The target was bacterial phosphinothricin acetyltransferase.

Target sequence: MIRNVRITDAEEITKIYNYYIAETVVTFETEEITNDEMENRIVKKIKSNPWIVYEEKGKILGYAYVSEFNFREAYSKTREVTIYLHKDCKGRGIGSILMKELIDESKKYGFHLLVSLITVPNEESVKLHEKFGFSKMGTLEESGYKMDKWLDVDYWQLKI

Starting minibinder sequence: EIFDNLNEEELDELERELERELAKLGPEARERADEAYEKYRKKGFSREEVIVYLYRQLPANPGDIEVLQS

Predicted complex (target, then binder):
């Protein structure tokens, strides 16, 4: 079931996200965040952006939101996509459900272009983005450094 | 709808709209919204932040206000 995020979801969302911070390179954040910090992110983000969760039997299995691409006003209809799944819930179609709903919500908010930054390699994320019609614009080579590795980031876009 | 950088008049109008929608949902929804408002103000969220949050929780159906559950 897809629904809007609640402040009380912060604990489960933090557990999902901190796994990716600590164990992967898919996010360039390097320090785990607190539940209080996640609450603050939720409250601030929802002023201007959709933030949705996929919930099943009271448990959050994934979440998605868009965020400001750039502070300059001319960019205000361009948003960056974020989607994370619980680490044990991949391959169940939840990412597709979240992406579909996030795109629909983004249209309702009046946004025009969605941008995704995908750390290379990430075949699952690439397939998801291609499924919904995103196209790759280019690669920022060695733009990140994490886990003792230089990392490339691919930029993808969808005009909605 | 985008609610960023609301001035005081805009925030007052949003609050009135929230109150009108809560009235349509009945007294239990209003009571839960009041409880959530107090809870999150005590946690340090601003008036604007809490009013916007509560507005985002307004349901298409009356029962969804239960999302403010404690």
């Amino acid at each position: 079931m897809i629904r809007n995020v609640r402040i009380t979801d912060a604990e489960e969302i933090t557990k999902i996200y901190n796994y990716y911070i600590a164990e992967t390179v898919v996010t360039f954040e390097t320090e785990e965040i607190t539940n209080d910090e996640m609450e603050n992110r939720i409250v601030k983000k929802i002023k201007s952006n959709p933030w949705i969760v996929y919930e099943e039997k009271g448990k959050i299995l994934g979440y998605a939101y868009v965020s400001e691409f750039n502070f300059r006003e001319a960019y205000s209809k361009t948003r960056e996509v974020t989607i994370y799944l619980h680490k044990d819930c991949k391959g169940r179609g939840i990412g597709s459900i979240l992406m579909k709903e996030l795109i629909d919500e983004s249209k309702k908010y009046g946004f025009h272009l969605l941008v995704s930054l995908i750390t290379v390699p990430n075949e699952e994320s690439v397939k998801l983005h291609e499924k919904f019609g995103f196209s790759k614009m280019g690669t920022l080579e060695e733009s990140g450094y994490k886990m003792d590795k230089w990392l490339d980031v691919d930029y993808w876009q969808l005009k909605i | 709808e985008i609610f960023d950088n609301l001035n005081e008049e805009e925030l007052d109008e949003l609050e009135r709209e929230l109150e009108r929608e809560l009235a349509k949902l009945g007294p239990e929804a209003r009571e839960r919204a009041d409880e959530a408002y107090e809870k999150y103000r005590k946690k340090g969220f601003s008036r604007e932040e809490v009013i916007v949050y509560l507005y985002r929780q307004l349901p298409a159906n009356p029962g969804d206000i239960e999302v403010l559950q404690s």

All structures and outcomes here came from computational predictions assessed at the binding interface, and none was measured.

Under the first step's binder mutations, E1->M, R56->V and Q69->F, the interface was predicted to become stronger. In the binder's third helix, R56 had lain against target I46 and Y109, hydrogen bonding to Y109 and the backbone of I46 and K47. Valine kept only a backbone hydrogen bond to target N4. The mutated loop residues made little contact, but binder S70 gained a backbone pairing with target T8. The contacts did not readily explain a net gain. This variant became the reference, the best design so far and the base for further mutations.

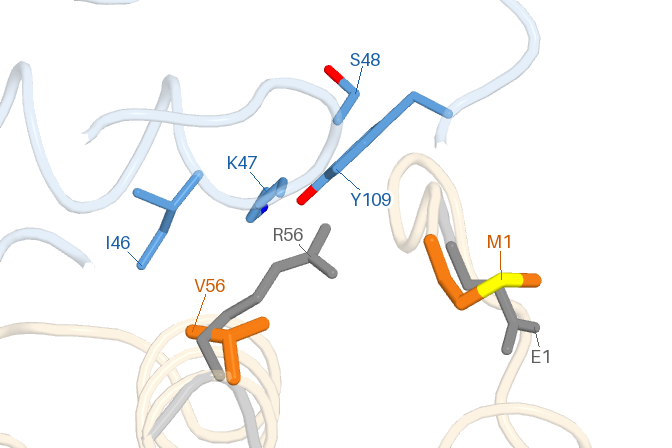
R56->V and E1->M are shown near target I46, K47 and Y109, with old side chains gray, new ones orange and target residues blue. Only one of the repeated predictions is pictured each time, with dashes for its possible hydrogen bonds; a bond that most other predictions lack is treated as absent in the text.

The second step made K43->N, E49->D and V56->A, and the modelled hold on the target was far looser. In the second helix, asparagine lost the salt bridge from binder K43 to target E39. Binder A56 only grazed target N4, and the backbone pairing with target T8 disappeared. These losses apparently outweighed a new salt bridge from binder D49 to target K47, and the reference stood.

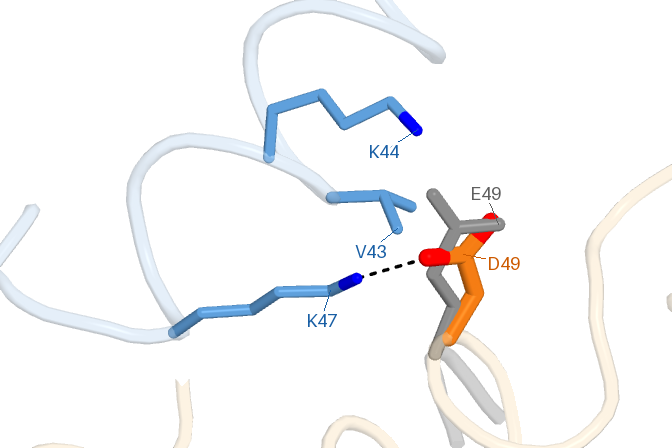
E49->D is shown beside target V43, K44 and K47.

The binder bearing D4->Q, Q57->M and S70->Q was predicted to engage the target far less tightly than the reference, and could not be placed reliably. In the third helix, binder Q57 had hydrogen bonded to the backbone of target V5, a role methionine's side chain is poorly equipped for. That was a plausible cause, though the terminal contact with target T8 may also have suffered.

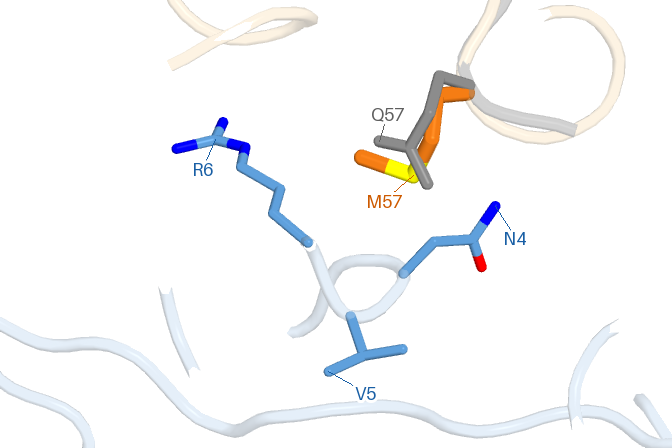
Q57->M is overlaid on the reference pose near target N4, V5 and R6.

Computed binding after M1->K, I2->A and E48->Q deteriorated sharply, leaving no dependable pose. Binder I2, in the opening loop, had rested on target S48 and F111, while E48 in the binder's third helix had paired with target K47. Alanine offered less nonpolar surface, and the other mutations made the binder more positive near that lysine, so packing and charge may both have contributed.

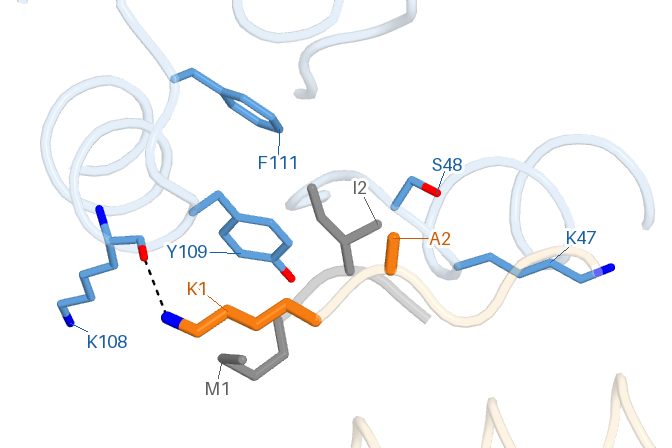
I2->A and M1->K are shown with target K47, S48, Y109 and F111.

F3->L, D4->N and Y53->R in the binder were expected to lower affinity greatly. No trustworthy complex emerged. In the reference, Y53 of the binder's third helix had nestled against target R6, I7 and I46 and hydrogen bonded to the I7 backbone. Arginine probably fitted poorly between those isoleucines and another arginine, although the loop mutations also lay where the binder's backbone paired with target K47.

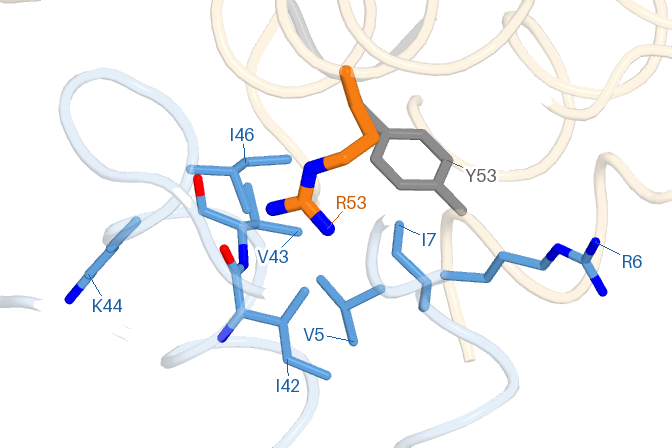
Y53->R is overlaid on the reference pose among target R6, I7 and I46.

With M1->Q, D64->N and S70->G, the modelled complex seemed more loosely bound. All lay in loops, and contacts at binder positions 1 and 64 stayed faint or absent. Glycine, however, lost the packing and backbone pairing that serine had made with target T8, perhaps because it left the chain end more flexible. The first step's variant remained the reference.

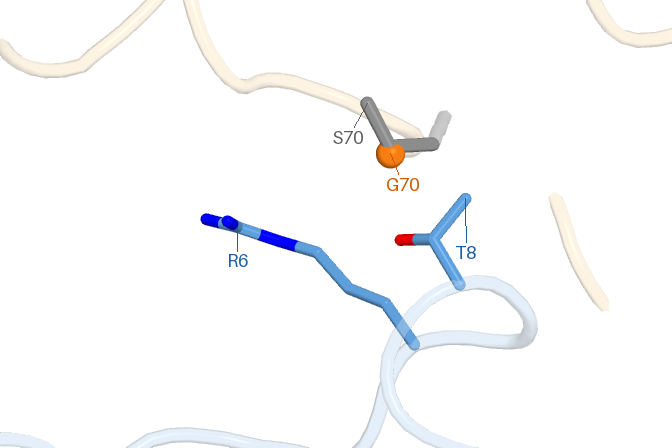
S70->G is shown next to target R6 and T8.

Under E21->D, V52->I and P62->G, the predicted interface became far weaker, and the binder's placement was uncertain. Of these residues, only V52 in the third helix had steadily touched the target, at K47. The mutations in the first helix and closing loop might have unsettled the binder's own shape, but the contacts gave no clear explanation.

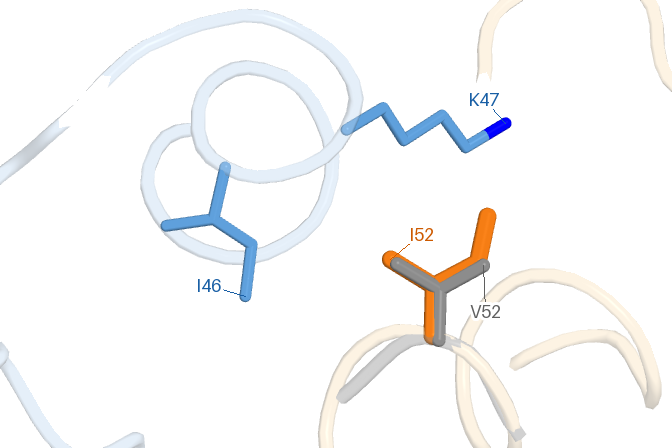
V52->I is shown against target I46 and K47.

The eighth step introduced E49->D, V67->I and L68->D, and the computed hold on the target was tighter. In the third helix, binder D49 stayed against target V43 and added a salt bridge to K47. In the closing loop, binder position 67 let go of target R6, while binder D68 took over the packing and formed a salt bridge with it. Binder F45 slipped off target N40. Better charge pairing probably explained the gain, though E49->D had not sufficed in the second step. This variant became the reference.

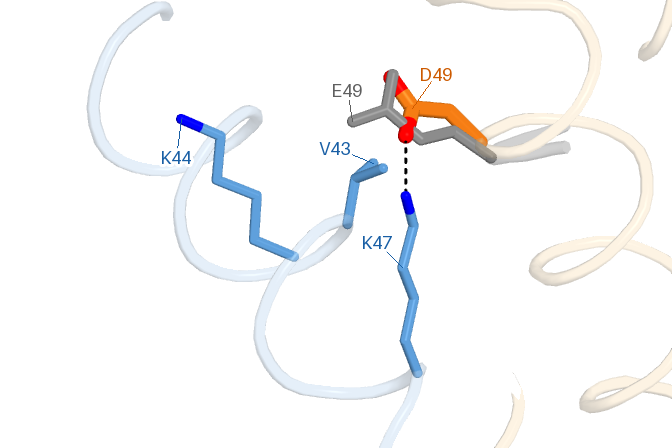
E49->D is shown with target V43, K44 and K47.

The binder bearing V52->M, Q57->R and S70->Q engaged the target far less tightly than the new reference in the prediction, with no reliable pose. The replaced residues had contacted target K47, V5 and T8, respectively. Arginine also brought positive charge near target R6. As in the third step, binder Q57 and S70 changed together, so their effects could not be separated.

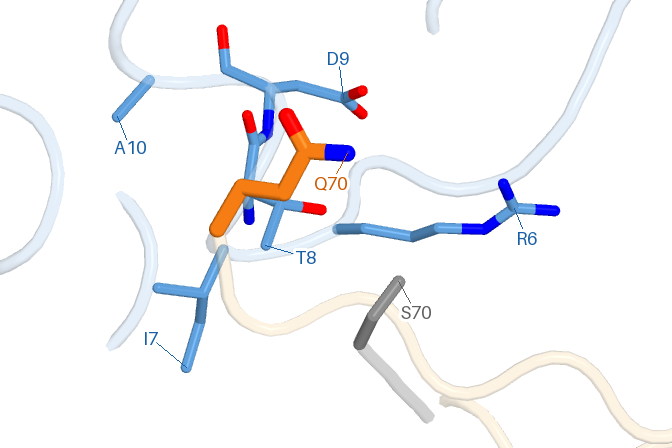
S70->Q is overlaid on the reference pose near target R6, T8 and D9.

Predicted binding after I2->A, F45->K and Y53->V deteriorated greatly, and no convincing arrangement was found. Binder F45, in the loop before the third helix, had covered target E39 and V43. Replacing its ring while shrinking the side chains that met target S48, I7 and I46 probably removed too much packing, even though lysine could in principle pair with target E39.

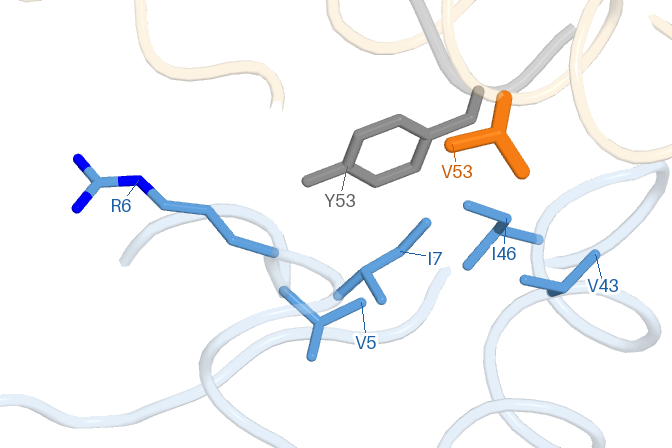
Y53->V is shown among target R6, I7, V43 and I46.

M1->H, K39->I and Y53->F in the binder were expected to reduce affinity steeply, and the pose became unreliable. Binder M1 and K39, the latter in the second helix, had only brushed the target. Phenylalanine kept the ring at position 53 but lacked the hydroxyl needed to bond with the backbone of target I7. That suggested the hydroxyl mattered, although the mutation was never tried alone.

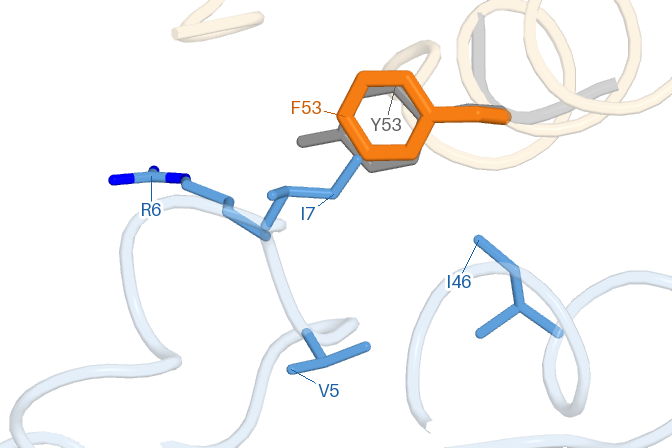
Y53->F is shown beside target V5, R6, I7 and I46.

With M1->F, F45->V and D49->Q, the computed complex seemed much more loosely bound, and its geometry was uncertain. Valine offered less surface than binder F45 had spread over target E39 and V43, and neutral glutamine could not reproduce the salt bridge from binder D49 to target K47. Either could have weakened the grip on that target helix.

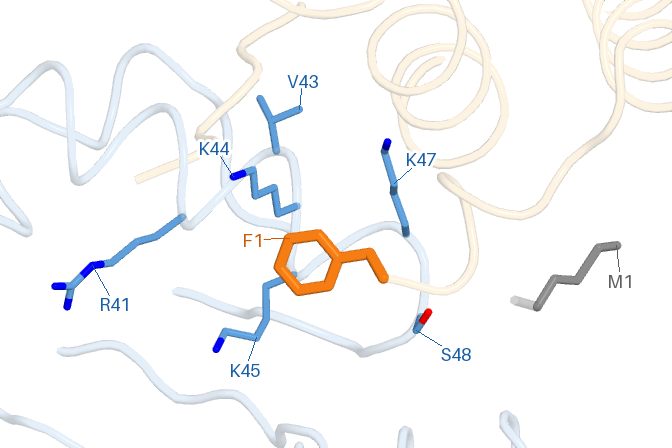
M1->F is overlaid on the reference pose with target K44, K45, K47 and S48.

Under D49->L, V52->I and S70->D, the interface was predicted to become much weaker. Binder L49 lay against target V43 and K47 without a salt bridge, and binder D70 retained only part of the hydrogen bonding to target T8. Binder I52 still met target K47, so isoleucine there was compatible with a defined pose. New contacts, including a salt bridge from binder D4 to target K47, evidently did not compensate.

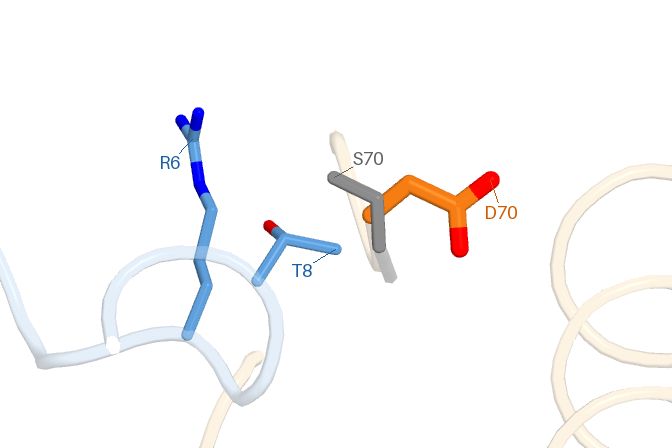
S70->D is shown near target R6 and T8.

The fourteenth step combined M1->F, F3->Y and S70->D, and the predicted hold was looser. In the opening loop, binder F1 gained packing against target K108 and Y109, and binder Y3 preserved the backbone pairing with target K47. At the other end, binder D70 again kept only some of serine's hydrogen bonding to target T8, a possible source of the decline. The eighth step's variant remained the reference.

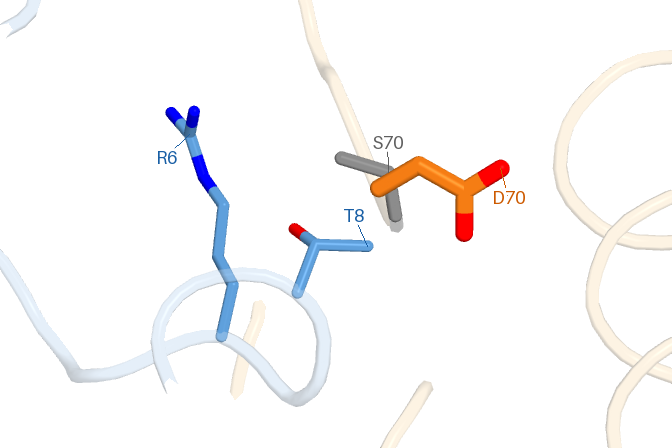
S70->D is shown alongside target R6 and T8.

The binder bearing E48->D, P59->M and E66->D was modelled as engaging the target more tightly than the reference. Binder D48 kept the salt bridge to target K47, while positions 59 and 66 had no lasting contact before or after. Elsewhere, binder F45 regained target N40, binder A60 settled against target N4, and binder V56 traded its hydrogen bond for packing on target I46. Binder D49 now also reached target K44, though binder S70 only skimmed the surface. Removing a proline may have let the third helix seat better, but no variant isolated that effect. All three mutations were carried forward.

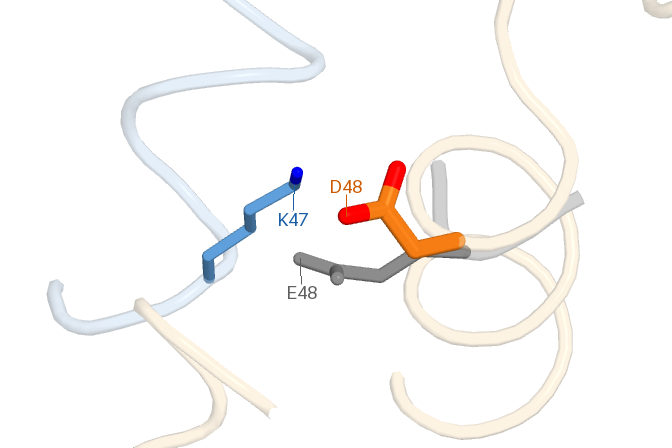
E48->D is shown facing target K47.

Modelled binding after K43->M, D49->M and S70->K deteriorated severely, with no credible placement of the binder. Binder K43 had paired with target E39, and binder D49 with target K44 and K47. Uncharged methionines could make none of those salt bridges, which probably cost the binder its match to the charges along this helix.

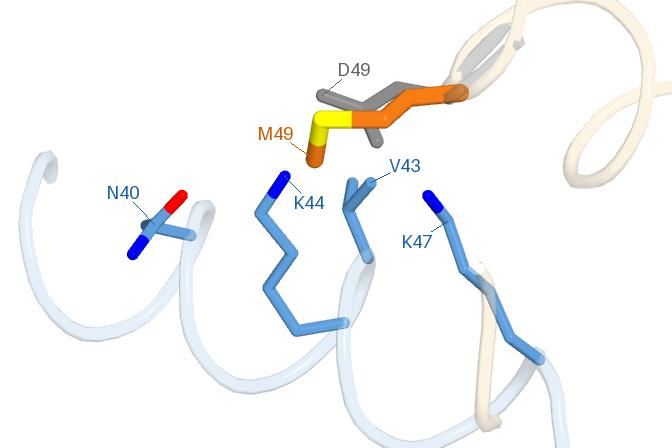
D49->M is overlaid on the reference pose near target N40, V43, K44 and K47.

D4->Y, D48->W and Q57->D in the binder were expected to lower affinity drastically, and the pose was left unresolved. Bulky aromatics replaced acids near target K47, including its salt bridge partner, binder D48. Aspartate at position 57 also lacked the amide with which glutamine had bonded to the backbone of target V5. Both losses were plausible causes.

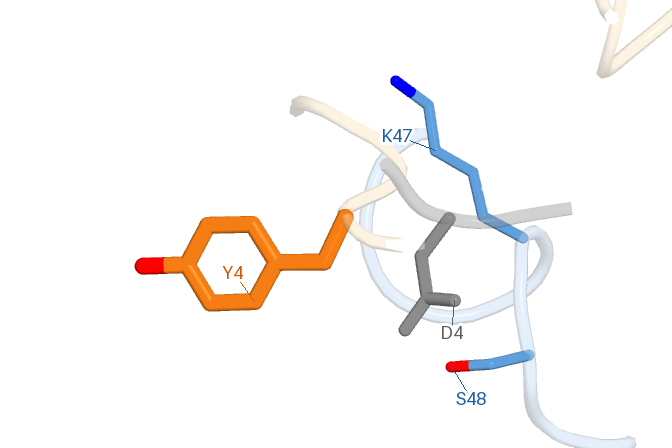
D4->Y is overlaid on the reference pose beside target K47 and S48.

With K43->R, D68->R and S70->R, the predicted complex seemed far more loosely bound. Binder R43 preserved the salt bridge to target E39, and binder position 70 stayed marginal. The clearest change was at binder position 68, which lost both its packing and its salt bridge with target R6, presumably because the arginines repelled each other.

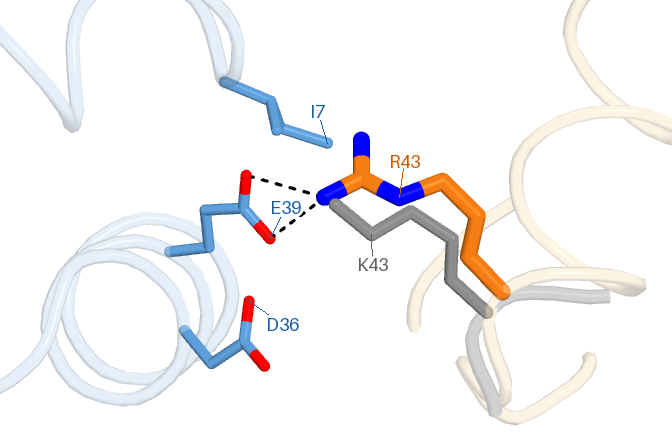
K43->R is shown with target I7, D36 and E39.

Under D48->E, D49->I and S70->D, the computed interface became far weaker. Binder E48 still paired with target K47, and binder D70 gained a backbone hydrogen bond to target T8. Binder I49 stayed on target V43 but gave up the salt bridges to K44 and K47, and packing on target E39, N40 and I46 was also lost. The missing charge at binder position 49 seemed the likeliest cause, and the reference was retained.

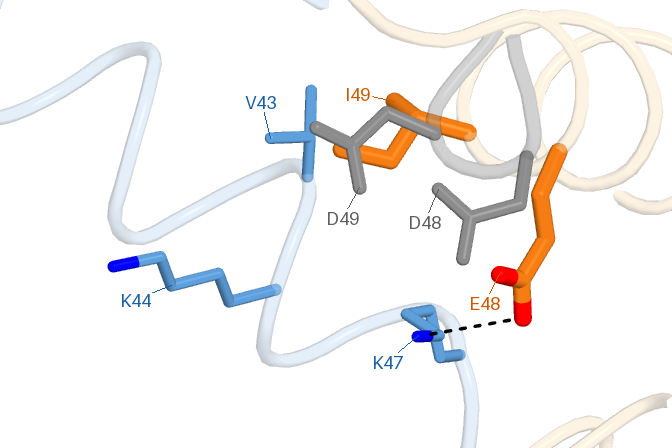
D49->I and D48->E are shown against target V43, K44 and K47.

The best design overall came from the fifteenth step and was predicted to bind far better than the start. It carried E1->M, E48->D, E49->D, R56->V, P59->M, E66->D, V67->I, L68->D and Q69->F.

Final sequence: MIFDNLNEEELDELERELERELAKLGPEARERADEAYEKYRKKGFSRDDVIVYLYVQLMANPGDIDIDFS

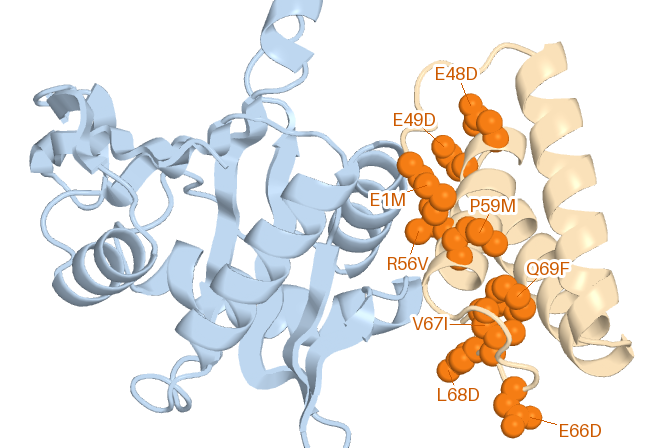
The whole final complex is shown with the target pale blue, the binder pale orange and side chains that differ from the start as orange spheres.

The predictions favored a binder that matched this target's charges around a patch of close packing. That meant acids at binder positions 48 and 49 for target K47 and K44, an acid at 68 for target R6, and a base at 43 for target E39. Packing came from binder I2 on target S48 and F111, Y40 on target I7, F45 around target V43, and valines at 52 and 56 on target K47 and I46. Binder Y53 supplied both a ring and a hydroxyl at target I7, while the amide of binder Q57 and the backbone of binder F3 bonded to the target's main chain.

Because mutations always came in groups, these preferences remained inferences. The predictions disfavored variants that neutralized binder positions 43, 48 or 49, put positive charge at 68, shrank I2 or F45, or replaced Y53 or Q57. Every variant that replaced binder S70 also fared worse, so serine remained the safer choice there despite its faint final contact.